Side-chain replacements in a minibinder against an Arcicella transposase

The surface covered by this binder consisted of one face of a helix and a neighbouring strand in the target, an IS200/IS605 family transposase from Arcicella. It offered aliphatic and aromatic side chains for packing, bordered by acidic groups and exposed backbone. The binder was a helical protein of 65 residues. All structures and binding effects described here were computed, and however reasonable they look, none was measured.

Target sequence, possibly a single domain: MKENILQYCIIFCTKYKKTLLTEELHADFLNLTYRYCYENSIALLSLDIRDKHTVILEISTEIAMESPHVIITNLKAYLAGELKKNYPQLKSKTPSLWTRQHFIQTIGVRNDELMEAFVFNQKGLKD

Starting binder sequence: MSEEEEARKIFEEAKELYREVKKEYPGLNAQQSRARVFQIMYKRLGKPFKSPLFRKIYKFFKKID

Predicted complex (target, then binder):
């Protein structure tokens, strides 16, 4: 298990909660999200599309990665651009597919066992 | 191995894994279970599937749900 990973729960929604994320695009949605994550060294832990307007995803990054805000801002733009290619109904009269905001929260609790194991495994002075 | 033979092996592995994920993680809904299978498969493969194979596998999972 890598000691220096960060995990986030992220939520974003379609503009005005329009019910645009219909089931026929869910396969491509997941595929595009995985490809984006792969190309950016992000682990996609889960993806759930609810009510045709809400996306809930969980990701894991290493500590050297960009902030989750930047990651999700770019992911939203990527998804909008790619999905509009195959789903012309998403070429809406509104200026954007998504709201500007997104919810980001860290996942996890302090793990004293892991913390202690890290210190134990550091090389000490040899006799 | 040919591209078709590799795709068949990946498809059969994904099918078995989908059944295992549903059994091992009964709290996941269908979308979450499908995502978990692809996560595991991509980790094993080291790269995402090409889109035609991805769509074929995803369509199959929906068919058996």
């Amino acid at each position: 298990m890598k000691e220096n990973i960060l995990q986030y729960c992220i939520i974003f929604c379609t503009k005005y909660k329009k019910t645009l994320l219909t089931e026929e695009l869910h396969a491509d949605f997941l595929n595009l999200t995985y490809r984006y994550c792969y190309e950016n060294s992000i682990a996609l832990l889960s993806l759930d599309i609810r009510d045709k307007h809400t996306v809930i995803l969980e990701i894991s990054t290493e500590i050297a990665m960009e902030s989750p805000h930047v990651i999700i801002t770019n992911l939203k733009a990527y998804l909008a651009g790619e999905l509009k290619k195959n789903y012309p109904q998403l070429k809406s009269k509104t200026p954007s597919l998504w709201t500007r905001q997104h919810f980001i929260q860290t996942i996890g609790v302090r793990n004293d066992e892991l913390m202690e194991a890290f210190v134990f495994n550091q090389k000490g002075l040899k006799d | 191995m040919s591209e078709e033979e590799e795709a068949r092996k990946i498809f059969e592995e994904a099918k078995e894994l989908y059944r295992e994920v549903k059994k091992e993680y009964p709290g996941l809904n269908a979308q979450q279970s499908r995502a978990r299978v692809f996560q595991i498969m991509y980790k094993r493969l080291g790269k995402p599937f090409k889109s035609p194979l991805f769509r074929k596998i995803y369509k199959f999972f929906k068919k058996i749900d």

In the starting model, binder residues N29, Q31 and Q32 met the target strand around D48 and I49. Further along the binder's second helix, A35, F38, Q39 and Y42 lay over target L30, Y34 and L45, and K47 and P48 in the following loop rested on target Y38. The binder's third helix followed the target helix, with S51, F54, R55, Y58 and K62 facing the stretch from N31 back to E23. Each mutant was made from the best design so far and compared with it. Every replacement named below was in the binder.

1. R36K was annotated as affinity-reducing in the prediction. The arginine, in the second helix, had only grazed target L45, yet the lysine mutant could not be placed on the target with confidence. Lysine keeps the positive charge, and so marginal a contact did not explain the result. The starting design was retained.

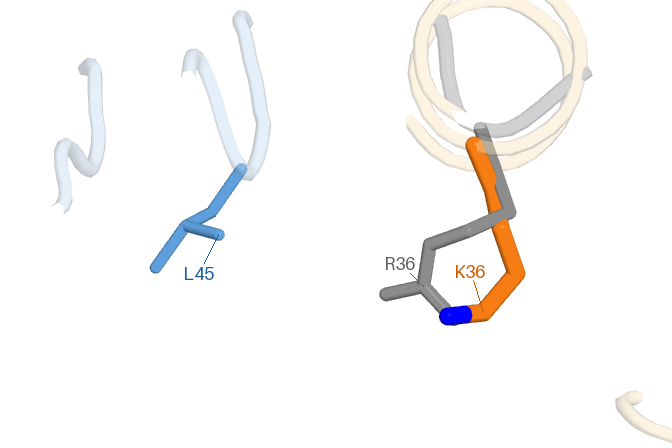
R36K near target L45, laid onto the earlier pose, with the old side chain gray, the new one orange and target residues blue. Each close-up shows one of several predicted models, with close polar atoms joined by dashes; the text goes by what most predictions agree on, which may be fewer bonds.

2. In the computational screen, N29D was predicted to weaken binding. The loop asparagine had formed a hydrogen bond with target D48, whereas the mutant had no reliable docking position. Aspartate is similar in shape but lacks the donor amide, and it probably brought two repelling carboxylates together. The replacement was discarded.

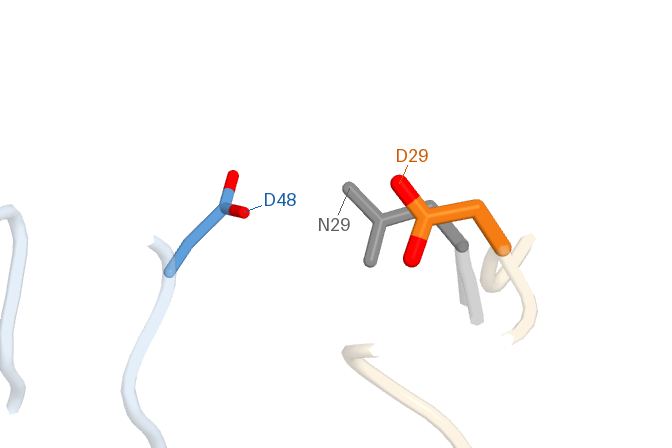
N29D and target D48, with the mutant laid onto the earlier pose.

3. The Q31R mutant was expected to bind less avidly than the best design so far, and was dropped. Q31 had hydrogen-bonded to target D48 and to the backbone of I49, while also packing against I49. With arginine, the binding arrangement became uncertain. A positive charge might seem to suit D48, but the shorter glutamine can both donate and accept hydrogen bonds and presumably fitted the strand more closely.

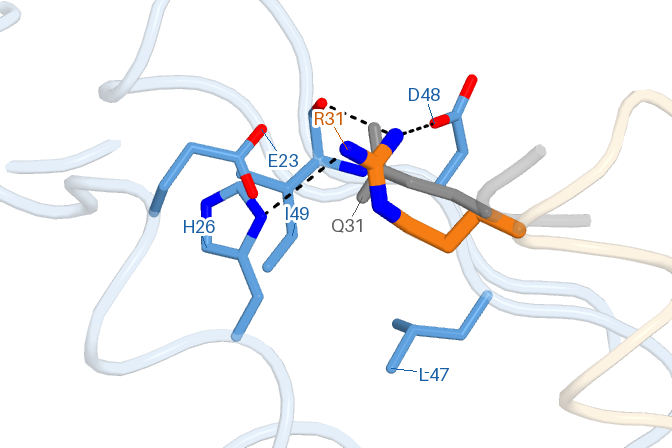
Q31R with target E23, H26, L47, D48 and I49.

4. The combination of R36I, Y42F and R55Y was a predicted regression from the best design so far. Binder R36 had brushed target L45, Y42 had packed against target Y34, and R55 had formed a salt bridge with target D28. No dependable complex emerged, and the mutant was set aside. Loss of the charge pair was a plausible cause, although it could not be separated from the other two changes.

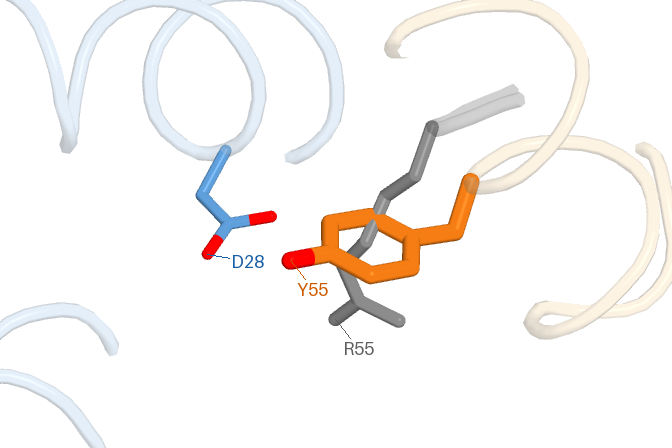
R55Y and target D28, superimposed on the earlier pose.

5. After A35F, the binder was predicted to bind more loosely. The alanine had sat against target L30, with its backbone hydrogen-bonded to target Y34, and the mutant's placement was unresolved. Where a helix approaches its partner this closely, there may be room for a methyl group but not for a phenyl ring. Alanine was kept.

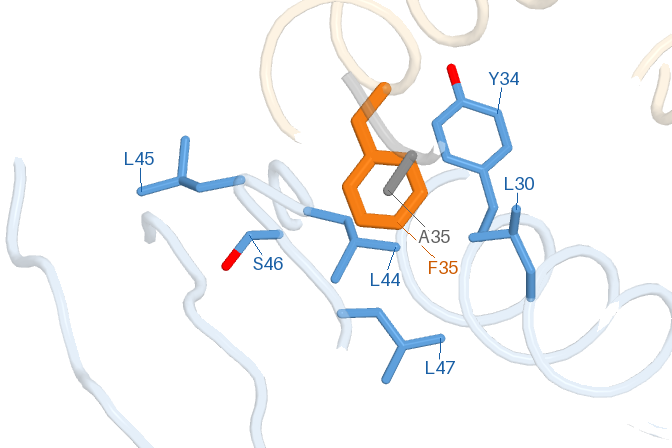
A35F among target L30, Y34 and L44 to L47, shown in close-up.

6. When N29K and F54N were made together, the model indicated worse binding and gave no trustworthy pose. Binder N29 had hydrogen-bonded to target D48, and F54 had covered target A27, L30 and N31. Lysine could in principle pair with D48, but a small polar asparagine could hardly replace the broad nonpolar face of phenylalanine. Either change might have been responsible, and neither was kept.

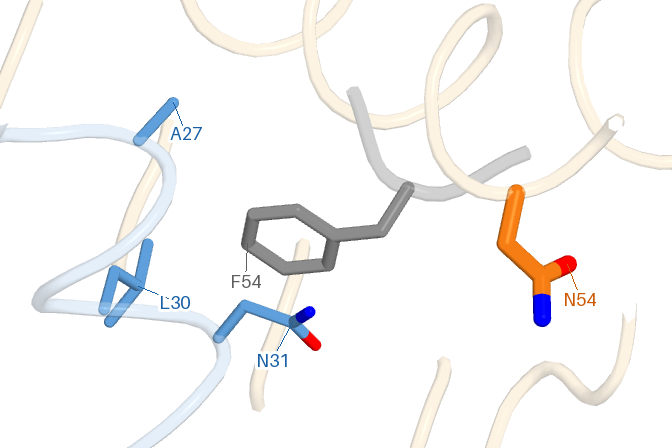
F54N beside target A27, L30 and N31, laid onto the earlier pose.

7. The pair Q39G and K62R was classed as affinity-reducing by the calculation. Binder Q39 had packed against target Y34 and L45 and made a backbone hydrogen bond to Y34, while K62 had packed and formed a salt bridge with target E23. The mutant lacked a well-defined position and was rejected. Arginine preserves the charge, whereas glycine removes a side chain and tends to destabilize helices, making Q39G the likelier, though unproven, cause.

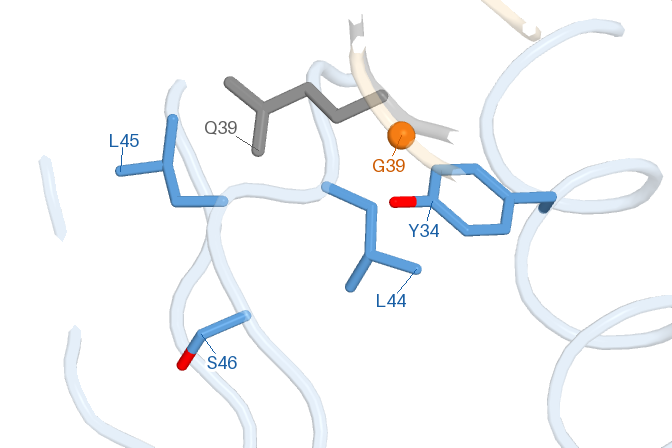
Q39G with target Y34, L44, L45 and S46, overlaid on the earlier pose.

8. R36I with P48Y was predicted to weaken binding, and was not carried forward. Binder R36 had made only a glancing contact with target L45, but P48 had packed against target Y38. The mutant could not be docked reliably. Proline both restrains a loop and presents a compact nonpolar ring, and tyrosine may have disturbed either function, although R36I could also have contributed.

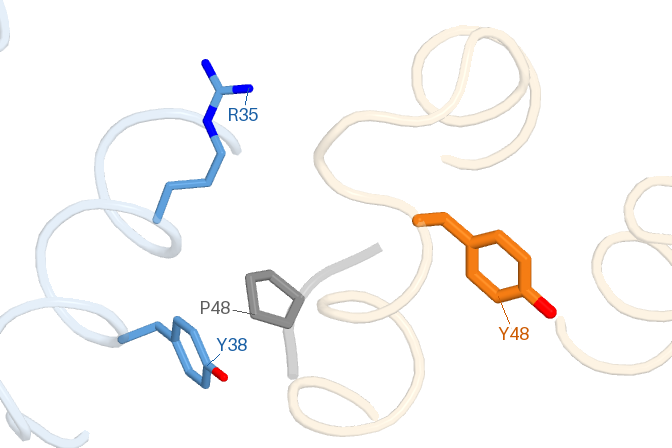
P48Y near target R35 and Y38, placed on the earlier pose.

9. The A35S and F38H mutant was expected to bind less avidly than the best design so far. Both original residues had packed against target L30, and F38 had also lain against target Y34. No convincing arrangement was found for the mutant, which was discarded. Serine and histidine roughly preserve size while adding polarity, so the pair probably suited this hydrophobic patch poorly.

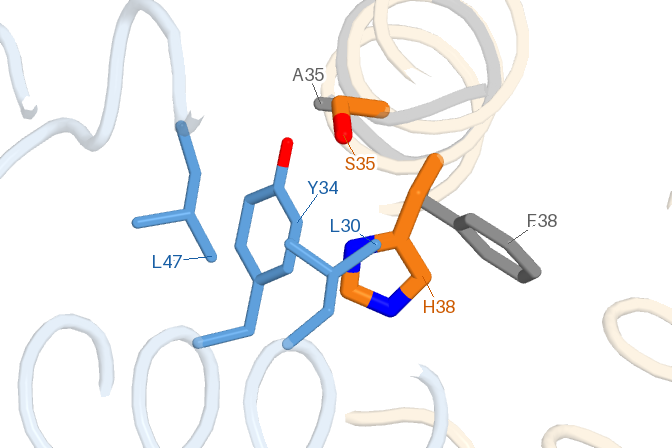
A35S and F38H with target L30, Y34 and L47, laid onto the earlier pose.

10. A35V, Q39F and K62P together represented a step backward in predicted binding. The original residues had packed against target L30, against Y34 and L45, and against E23, respectively, and the mutant's orientation was indeterminate. Valine and phenylalanine add bulk at a close interface, while proline disrupts helices and cannot form the salt bridge to E23. With the blame undivided, all three were dropped.

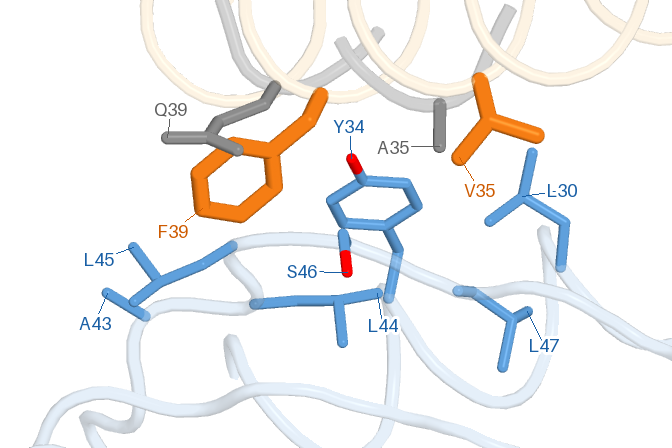
A35V and Q39F facing target L30, Y34 and A43 to L47, overlaid on the earlier pose.

11. After R36K and G46Q, the modelled binding was looser. Binder R36 and G46 had only skimmed target L45 and Y38, respectively, and the mutant had no secure placement. Glycine permits loop conformations that are difficult for glutamine, but R36K alone had already fared worse, so no separate effect could be assigned to G46Q. The starting design remained the best so far.

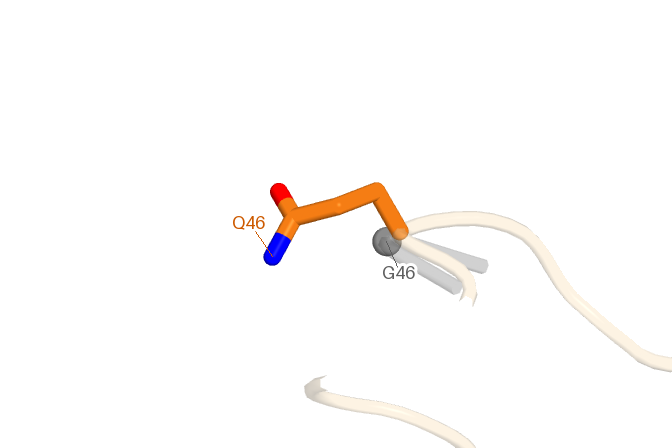
G46Q laid onto the earlier pose, with no target residue close enough to be drawn.

12. With K50A and K59E in place, the binder was predicted to bind better. Neither lysine had touched the target consistently. Afterward, A50 in the loop still made no lasting contact, and E59 in the third helix just reached target A27. These contacts did not account for the gain, which may have come from reducing the binder's positive charge or altering its local conformation. Both replacements were carried forward.

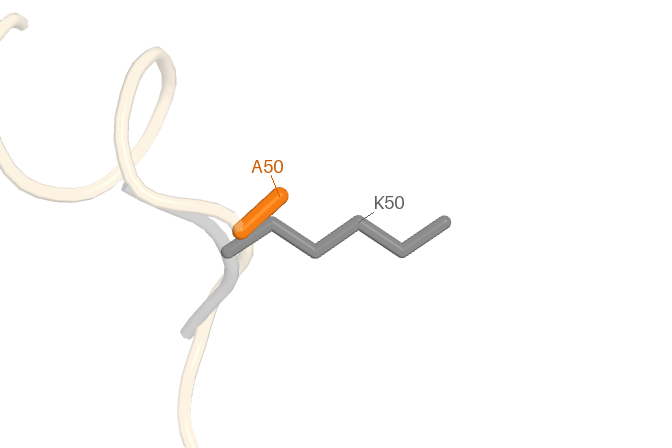
K50A, with no target residue near enough to be shown.

13. R55G was annotated as strongly affinity-reducing in the prediction. In the best design so far, R55 had packed against target A27 and formed a salt bridge with target D28, and without it the pose was unreliable. Glycine removes both interactions and may also loosen the third helix. This single replacement supported a role for the arginine, which was retained.

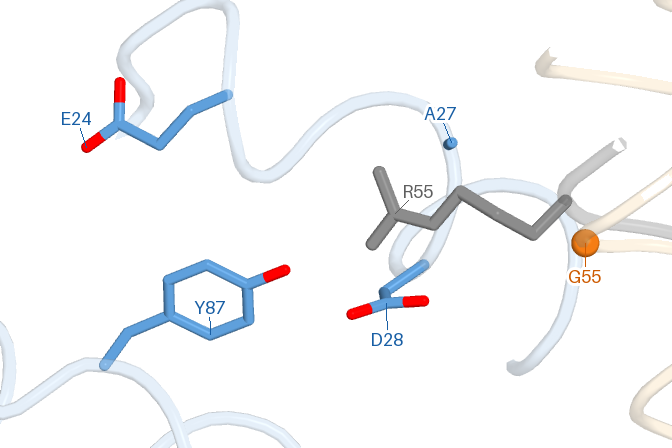
R55G with target E24, A27, D28 and Y87, superimposed on the earlier pose.

14. In the screen, R34I, R36Y and F38K together were predicted to weaken binding greatly. Binder R34 had no persistent target contact, R36 had by now gained a hydrogen bond to the backbone of target L45, and F38 had packed against target L30 and Y34. The mutant yielded no credible complex and was rejected. A charged lysine on the hydrophobic patch was a likely liability, but its effect was not isolated.

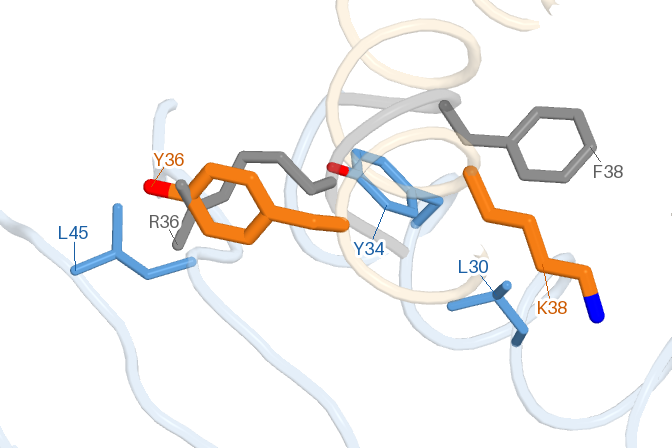
F38K and R36Y with target L30, Y34 and L45, laid onto the earlier pose.

15. The F49L mutant was expected to bind more avidly than the best design so far, and took its place. This loop residue hydrogen-bonded to target R35 through its own backbone both before and after the replacement. The new contact appeared elsewhere, as binder Y42 came to pack against target Y38. The smaller leucine may have allowed the loop and the adjoining helix to settle more favorably.

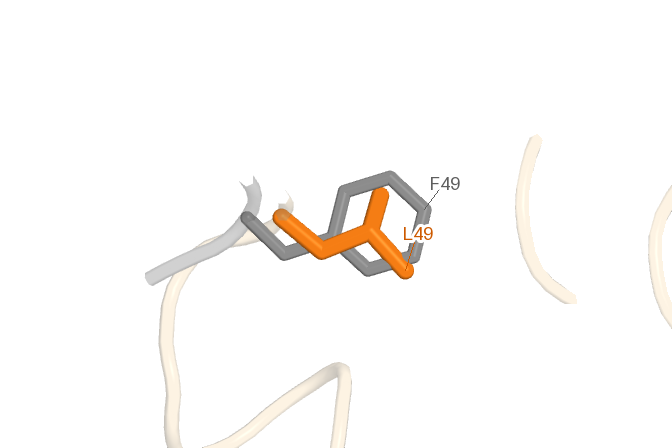
F49L, with no target residue within drawing range.

16. P48R was a large predicted regression from the best design so far. The proline had packed against target R35 and Y38, and the arginine mutant could not be positioned with any certainty. Arginine would free the loop backbone and bring a positive charge close to target R35. Like the earlier mutant containing P48Y, this one suggested that a compact, rigid residue suited the site, and proline was kept.

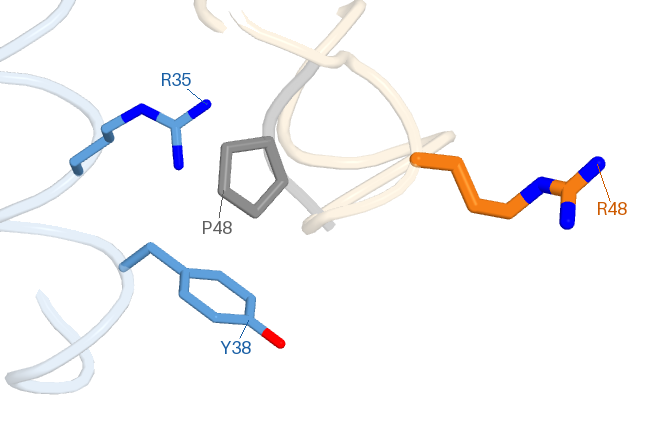
P48R beside target R35 and Y38, overlaid on the earlier pose.

17. After R36K, L45Q and S51T, the binder was predicted to bind much more tightly, and all three were carried forward. Binder K36 grazed target L45 as the arginine had, and binder position 45 made no regular contact as either leucine or glutamine. Binder S51 had hydrogen-bonded to target N31 and R35, whereas T51 kept only the bond to N31. The contacts therefore did not explain the gain, and no single replacement could be credited. Since R36K had fared worse alone, its effect may have depended on the surrounding sequence.

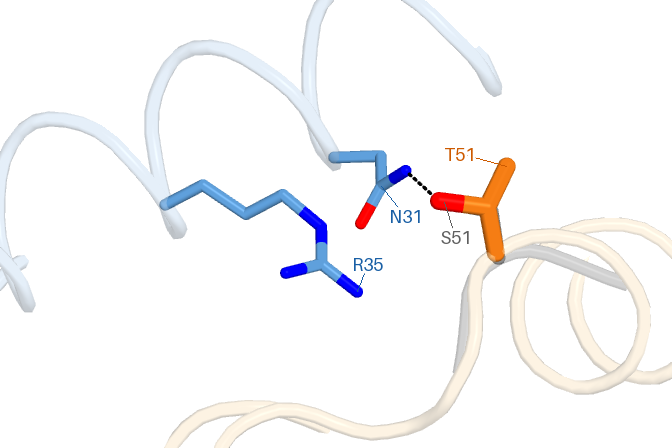
S51T with target N31 and R35.

18. When N29E, F38L and Y42V were combined, the computed binding was far worse. Binder N29 had hydrogen-bonded to target D48, F38 had packed against L30, and Y42 had spanned target Y34 and Y38. The mutant's binding mode was uncertain, and it was discarded. Glutamate probably repelled D48, as inferred for aspartate, while the two smaller side chains offered less packing surface. Their individual shares were unknown.

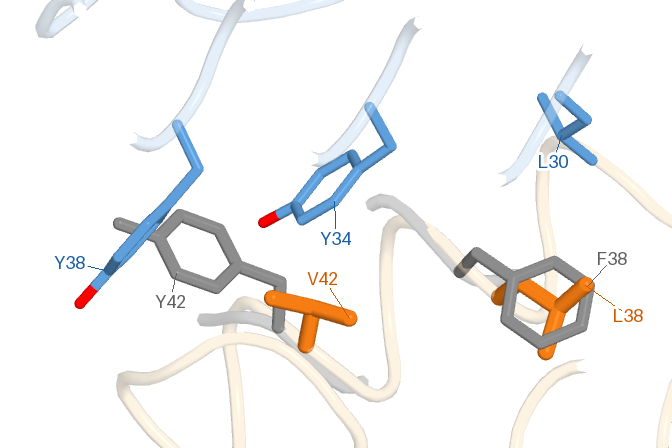
F38L and Y42V with target L30, Y34 and Y38.

19. F38M was classed as strongly affinity-reducing by the calculation. The phenylalanine had packed against target L30, whereas methionine made only faint contact with L30 and Y34. Binder A35 also lost its packing against L30. Hydrophobicity alone thus seemed insufficient, and the rigid aromatic ring probably helped seat this part of the helix. Phenylalanine was retained.

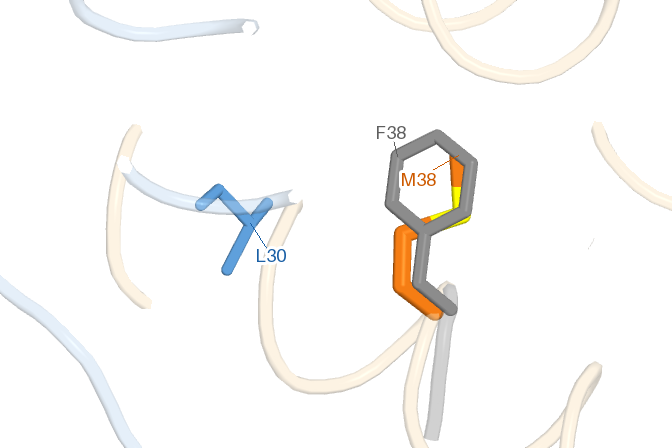
F38M next to target L30.

The best design overall was mutant 17, which differed from the start by R36K, L45Q, F49L, K50A, S51T and K59E. Its predicted binding was far better than that of the starting design, and its interface was modelled with confidence.

Final binder sequence: MSEEEEARKIFEEAKELYREVKKEYPGLNAQQSRAKVFQIMYKRQGKPLATPLFRKIYEFFKKID

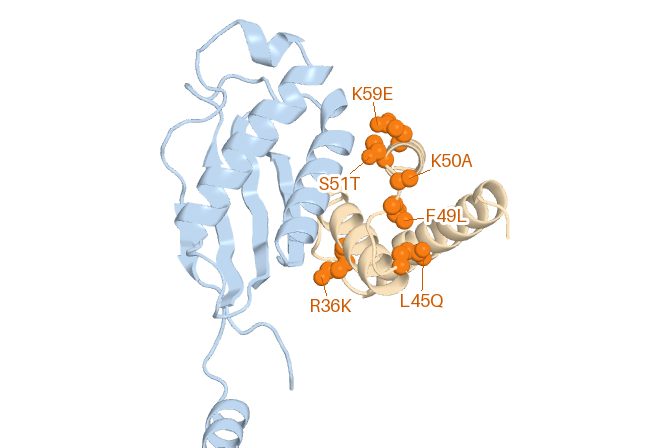
The whole final complex, with the target pale blue, the binder pale orange and the side chains that differ from the start as orange spheres.

Taken together, the predictions favored a close-fitting hydrophobic centre on target L30, supplied by a small alanine at binder position 35 and aromatic rings at 38, 54 and 58. At the target strand, they favored neutral amides, with binder N29, Q31 and Q32 around D48 and I49, and Q39 against L45. Binder Y42 covered target Y34 and Y38, and P48 rested on R35 and Y38. Along the target helix, a hydroxyl side chain at binder position 51 met N31, R55 paired with D28, and K62 lay against E23. Support was most direct for binder positions 29, 31, 35, 38, 48 and 55, where single replacements were tried.

The predictions argued against an acid facing target D48, arginine at binder position 31 or 48, a bulky residue at 35, loss of the phenyl ring at 38, and removal of the arginine at 55. They favored preserving these central contacts while varying the periphery, particularly the end of the second helix and the loop leading into the third, where most of the retained replacements lay.